Weighing mutations in a nanobody against an Acorus protein

The target is a pectinesterase inhibitor domain-containing protein from Acorus: MALLLLFLLLSAVQHSSADANFIKTTCGHLRFRSDVCVRLLELDQRSYAATTNEELSNIALDIITNNYTKVCNFLRDMASQHHGEPIQDPCDQCVFYYNEAVQKLHDAQALMAKKAYNDASLLVDDAVNAPNSCESVFSGAVIPSPVKQTDAYLLDDSQVTRDLIRLLIS

The starting nanobody, numbered sequentially along its chain, is: EVQLVESGGGLVQPGGSLTLSCAASGFDFSTAILAWYRQAPGKKRELVAFILFDGVTNYMDSVKGRFTISRDNAKNSVYLQMNSLRAEDTAVYYCAAWIIEWVDWSWGQGTLVTVSS

Predicted structure:
Amino acid sequence: MALLLLFLLLSAVQHSSADANFIKTTCGHLRFRSDVCVRLLELDQRSYAATTNEELSNIALDIITNNYTKVCNFLRDMASQHHGEPIQDPCDQCVFYYNEAVQKLHDAQALMAKKAYNDASLLVDDAVNAPNSCESVFSGAVIPSPVKQTDAYLLDDSQVTRDLIRLLIS
Amino acid sequence: EVQLVESGGGLVQPGGSLTLSCAASGFDFSTAILAWYRQAPGKKRELVAFILFDGVTNYMDSVKGRFTISRDNAKNSVYLQMNSLRAEDTAVYYCAAWIIEWVDWSWGQGTLVTVSS
């Protein structure tokens, strides 16, 4: 019993070279950002169990959907903590853009379930407007963006996710 | 493992000063947003100050001119210098790091600051 439990625990944490190679091979099909692709997928342990490009694409989409939601929550908290202060309005505008993008990413997840890959990829591409528009809002207000690096990361992760979904289009 | 360990809290009289320190480990400190939050009894946790990777700072209005946030990337440490303390500053102060790879906050356990005569 103890040896079997230890084996199961080690197996649950261990990755085979074949599992890591599948992530690398799939990401190697991307024209750009293959390194970002590997990094994004390796954040989630489910990626090492994936055996299809569709599974990896769904994992990537799930990761970015959750991350867009977290950034939206960050900005919402910032706006509420700085009510009536100059940073409030840029944060509120960013919340608007990120909230719209989260809805598009949820819609993309539903489209993936229907195997409507082209339409899903277009919604992911549209969601890229949130990090870009948010940075433009802070720049236009001449206020240092508290999410500048996070927006840049999400932009890259979203483009990788869009491109992974595009691999599924015959 | 991410760790954020606050120190420097305590009892101080109104008008007094305290310096809070936070030692960080387990993540890329140089790219993180560092922040101090506080929570007074019965109130929501509120953002007191943050400092970006490039040293740009932001403060809530009620602490501007009295509090200074700073970071030392060589020591993986963030500080809050609190001057001209008031009773309303009484709270548990939390060190926090927004870790960009995780797209999330990580939190310390907090240090109590009591401002009382």

Every structure and binding outcome here is computed, and none is measured.

Problem. Binder Leu52, in CDR2, rests against Pro146 in a target loop. What happens to binding with p.Leu52Ile?

Solution. Binding is predicted to stay about level, so the working design keeps Leu52. Isoleucine only grazes target Ser145 and Pro146, which suggests that a close fit here is not critical.

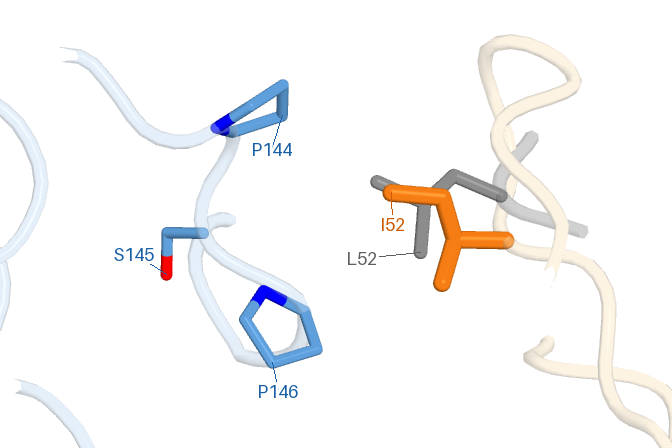
The mutation p.Leu52Ile, with the old side chain gray, the new one orange, and target Pro144, Ser145 and Pro146 blue. The close-ups each come from a single predicted structure, whose polar contacts are dashed; some don't hold up in repeat predictions, and the text doesn't count them.

Problem. Binder Tyr59, in CDR2, lightly brushes target His82 and Glu85, while Asp104, in CDR3, lies against target Lys70 and forms a salt bridge with it. Does p.Tyr59Trp + p.Asp104Trp make a better binder?

Solution. No, it is predicted to be far poorer, and the candidate cannot be placed reliably on the target. Losing the charge pair is a plausible cause, but the effects of the two mutations cannot be separated.

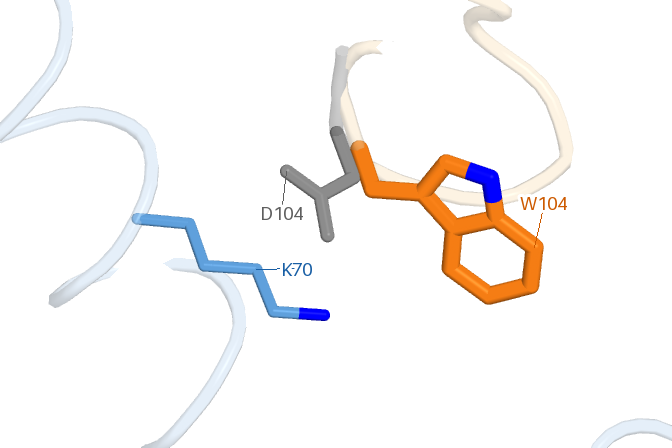
The mutation p.Asp104Trp beside target Lys70, with the candidate laid onto the working design's pose.

Problem. Binder Trp105, in CDR3, leans on Phe74 in a target helix. Does the p.Trp105Val candidate bind more tightly than the working design?

Solution. No, it is expected to bind far less tightly, and no dependable binding mode emerges. Valine is probably too small to replace the broad contact between aromatic side chains.

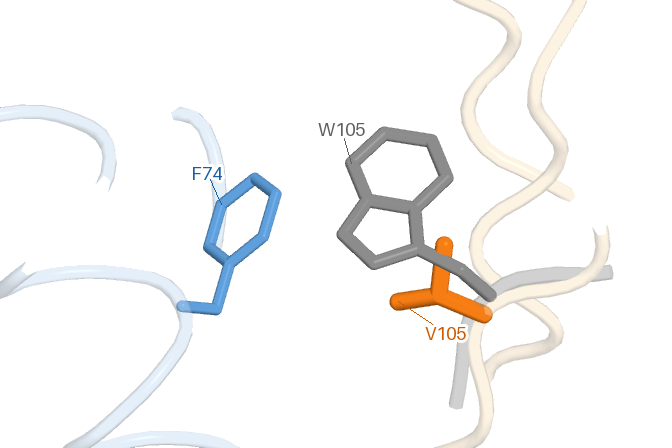
The mutation p.Trp105Val with target Phe74.

Problem. Binder Val103, in CDR3, sits against Asn67 in a target helix. Is p.Val103Ile worth making?

Solution. Probably not; binding is predicted to fall. Isoleucine still meets target Asn67 and also reaches Thr150 and Leu154, but binder Glu101 loses its packing against target Tyr153. The extra bulk may nudge CDR3 out of position.

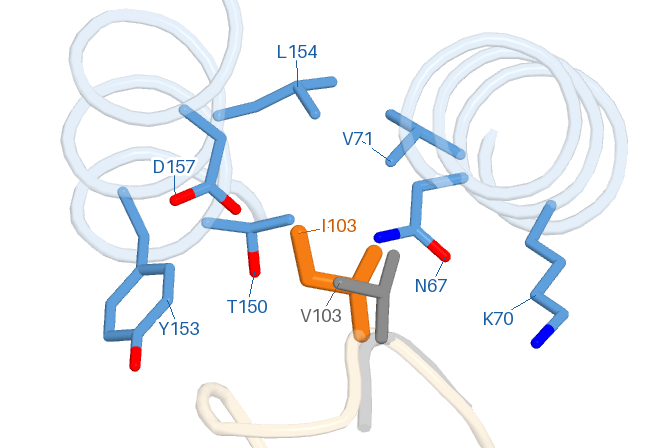
The mutation p.Val103Ile among target Asn67, Thr150, Tyr153, Leu154 and their neighbors.

Problem. Binder Thr31, in CDR1, makes only glancing contact with target Gln149. Does p.Thr31Ile weaken or strengthen the grip?

Solution. Neither: the modelled grip is essentially unchanged, and Thr31 stays. Isoleucine also just skims target Gln149, so its added hydrophobic surface probably finds little to cover.

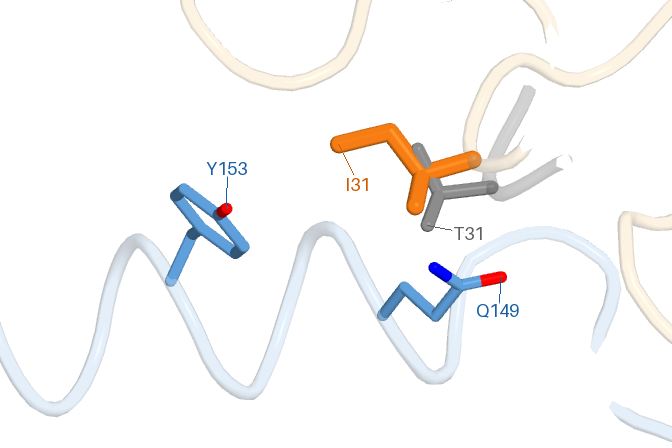
The mutation p.Thr31Ile with target Gln149 and Tyr153.

Problem. Binder Trp98, in CDR3, nestles against Lys70, Phe74 and Thr150 on the target's helices and hydrogen-bonds to Thr150. What happens to binding with p.Trp98Ser?

Solution. Predicted binding deteriorates sharply, leaving no trustworthy pose. Tryptophan offers both a wide ring surface and a hydrogen-bond donor, and serine is likely too short to do either job here.

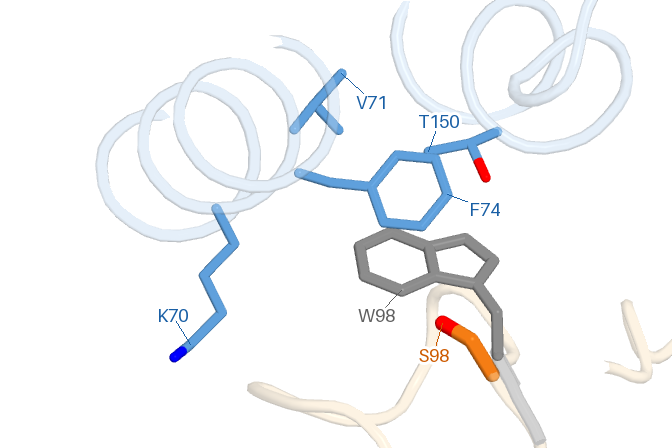
The mutation p.Trp98Ser with target Lys70, Val71, Phe74 and Thr150.

Problem. Binder Ile33, in CDR1, scarcely reaches target Phe74 and Pro146. Is the p.Ile33Leu version a better binder than the working design?

Solution. Yes, it is predicted to be better, and it becomes the working design. Leu33 settles against target Pro146. Leucine has the same size but branches farther from the backbone, which may bring its methyl groups closer to the proline ring.

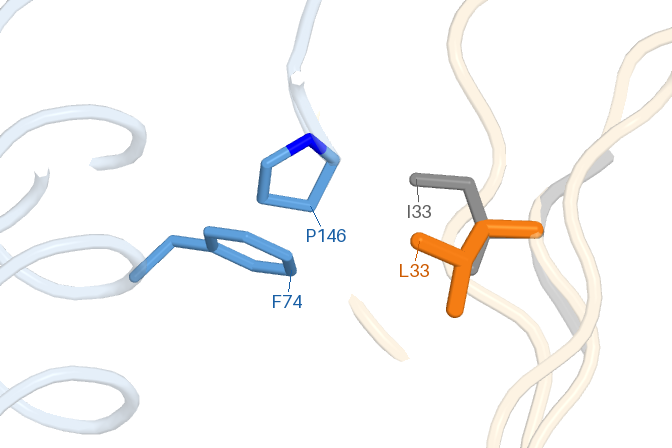
The mutation p.Ile33Leu with target Phe74 and Pro146.

Problem. Binder Phe50, in CDR2, contacts both Met78 in a target helix and Pro146 in a target loop. Does the p.Phe50Val candidate bind more tightly?

Solution. No, its computed binding is weaker. Valine keeps target Met78 but loses Pro146. Binder Asn58 and Tyr59 gain contacts with target His82, as does binder Lys64 with target Glu85. Meanwhile, binder Leu47 loses its backbone hydrogen bond to target Gln81, and binder Phe53 its packing against target Gln149. The smaller side chain may let the nanobody shift into a poorer fit.

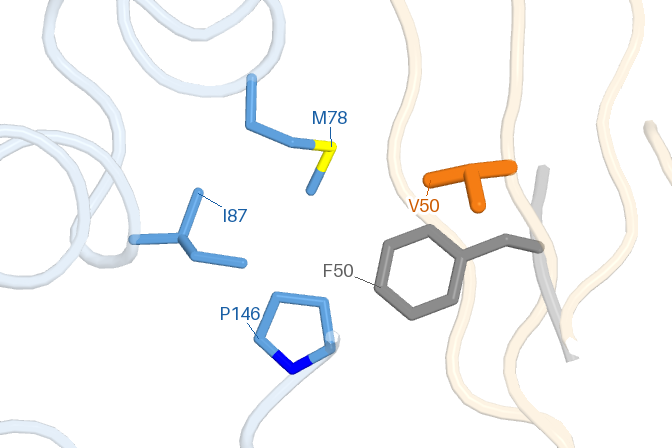
The mutation p.Phe50Val with target Met78, Ile87 and Pro146.

Problem. In the working design, binder Trp98 lies against target Lys70 and Phe74 and hydrogen-bonds to Thr150. Is p.Trp98Leu worth making?

Solution. Probably not; a large fall in binding is predicted, and the candidate's placement is uncertain. Hydrophobic character alone seems insufficient, since leucine lacks both the flat rings and the donor.

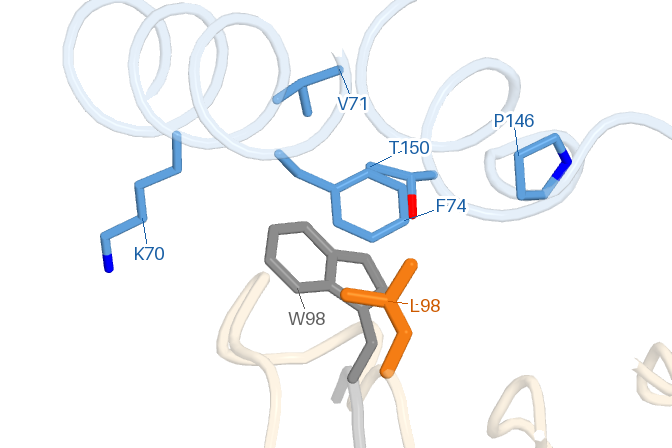
The mutation p.Trp98Leu with target Lys70, Val71, Phe74, Pro146 and Thr150.

Problem. Binder Val103 still rests on target Asn67. Does p.Val103Gln weaken or strengthen the grip?

Solution. It greatly weakens the predicted grip. Glutamine touches target Asn67 and Leu154, and binder Asp54 gains a salt bridge to target Lys148, but the bridge from binder Asp104 to target Lys70 disappears. As with isoleucine, a larger side chain seems to disturb its CDR3 neighbors, and a polar amide beside leucine may add to the cost.

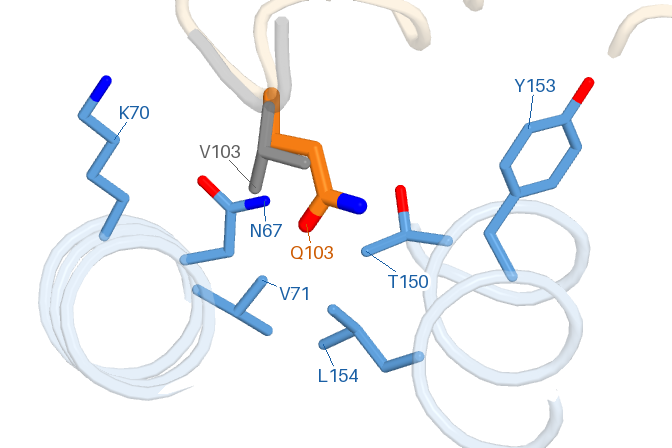
The mutation p.Val103Gln among target Asn67, Lys70, Leu154 and their neighbors.

Problem. Binder Leu33, in CDR1, now presses on target Pro146. What happens to binding with p.Leu33Phe?

Solution. Binding is expected to deteriorate badly, with no convincing pose. Set beside isoleucine and leucine, this suggests a space that suits a particular aliphatic shape and is too tight for a phenyl ring.

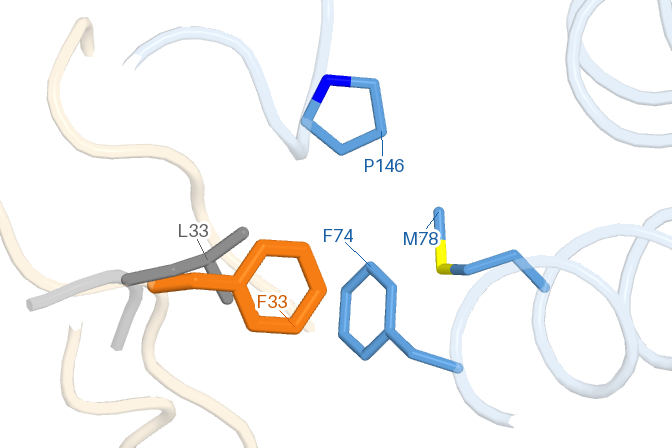
The mutation p.Leu33Phe with target Phe74, Met78 and Pro146.

Problem. Binder Trp98 spans target Lys70 and Phe74 while hydrogen-bonding to Thr150. Is the p.Trp98Tyr version a better binder?

Solution. No, it is predicted to be much poorer, and its position on the target is unresolved. Tyrosine is aromatic and can donate a hydrogen bond, yet it fares like serine and leucine. The site probably depends on the size and geometry of the indole itself.

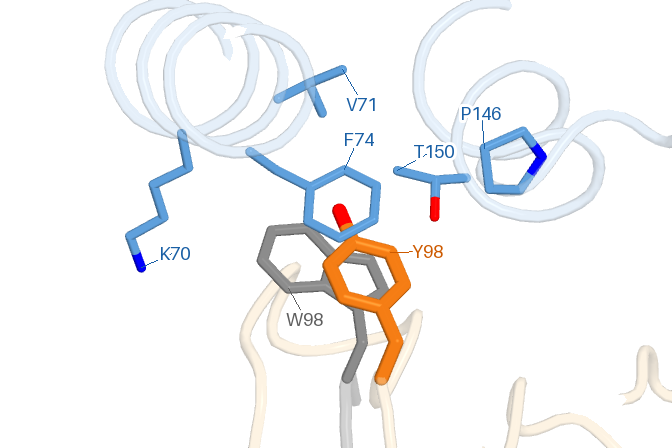
The mutation p.Trp98Tyr with target Lys70, Val71, Phe74, Pro146 and Thr150.

Problem. Binder Ile100, in CDR3, lies against Gln149 and Tyr153 along a target helix. Does the p.Ile100Val candidate bind more tightly?

Solution. Yes, it is predicted to bind far more tightly, and the working design takes on Val100. Valine keeps both contacts. Binder Leu52 now meets target Pro144, binder Phe53 meets target Lys148, and binder Glu101 gains a backbone hydrogen bond to target Tyr153. Trimming a methyl group may let the surfaces seat more closely.

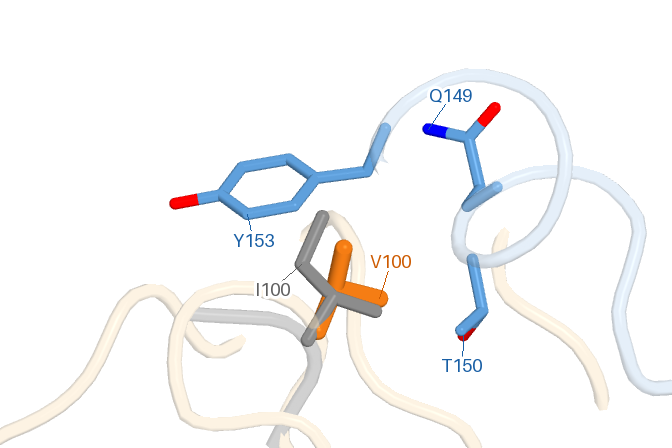
The mutation p.Ile100Val with target Gln149, Thr150 and Tyr153.

Problem. Binder Phe53, in CDR2, rests on target Lys148 and Gln149, while binder Trp102, in CDR3, touches target Leu43. Is p.Phe53Asp + p.Trp102Ile worth making?

Solution. Probably, yes. A gain in binding is predicted, and both mutations join the working design. Asp53 stays against target Gln149 and adds a hydrogen bond to it, while Ile102 leaves target Leu43 and only brushes Asn67 and Lys70. A carboxylate plausibly suits the polar patch around Gln149, but neither mutation is tested alone, so neither can take the credit.

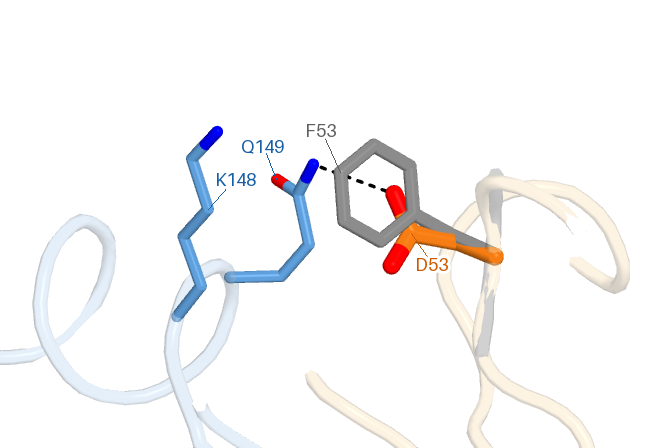
The mutation p.Phe53Asp with target Lys148 and Gln149.

Problem. Binder Asn58, in CDR2, hydrogen-bonds to His82 in a target loop. Does p.Asn58Tyr weaken or strengthen the grip?

Solution. It severely weakens the modelled grip, so Asn58 stays. Tyrosine trades the hydrogen bond for packing against target His82 and Ile87. Binder Tyr37 also loses its hydrogen bond to target Asp77, and binder Asp53 its packing against target Gln149. The bulky ring may pry other parts of the interface apart.

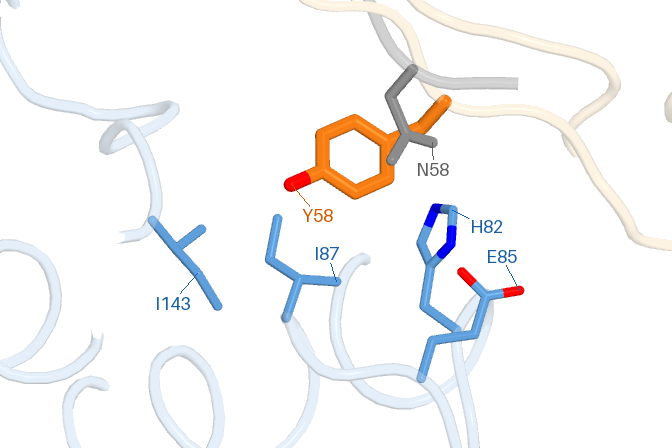
The mutation p.Asn58Tyr with target His82, Glu85, Ile87 and Ile143.

The best design overall carries p.Ile33Leu + p.Phe53Asp + p.Ile100Val + p.Trp102Ile. It has a confidently modelled interface and is predicted to bind far better than the start. Its sequence is: EVQLVESGGGLVQPGGSLTLSCAASGFDFSTALLAWYRQAPGKKRELVAFILDDGVTNYMDSVKGRFTISRDNAKNSVYLQMNSLRAEDTAVYYCAAWIVEIVDWSWGQGTLVTVSS

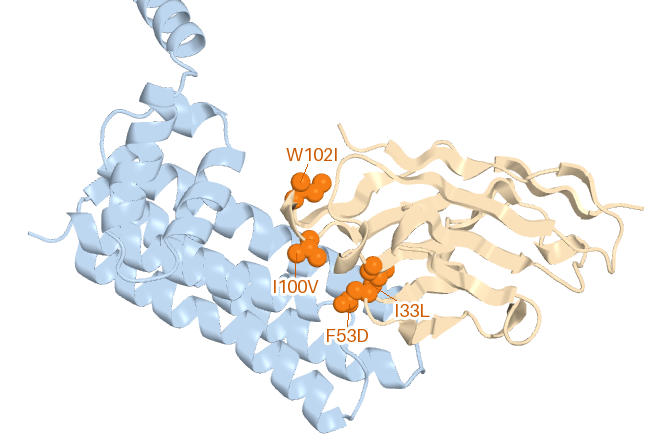
The final complex, with the target pale blue, the binder pale orange and the side chains that differ from the start as orange spheres.

Against the target's helices, the predictions favor a CDR3 anchored by tryptophans: binder Trp98 on target Lys70, Val71, Phe74 and Thr150, and binder Trp105 on target Phe74. Around them they favor compact valines at binder positions 100 and 103, and probably Asp104 to pair with target Lys70.

Toward the target's loops, they favor binder Leu33 on target Pro146, the ring of binder Phe50 on target Met78 and His82, and the small, hydrogen-bonding Asn58 beside that histidine. Binder Asp53 and Ile102 are supported only as a pair, while positions 31 and 52 accept isoleucine without gain. Framework Tyr37 and Leu47 hydrogen-bond to target Asp77 and Gln81, though their importance is untested.

The predictions argue against replacing either anchoring tryptophan, shrinking binder Phe50, or adding bulk at binder positions 33, 58 and 103. They favor side chains that fit without displacing their neighbors, since a contact gained in one place can cost another elsewhere.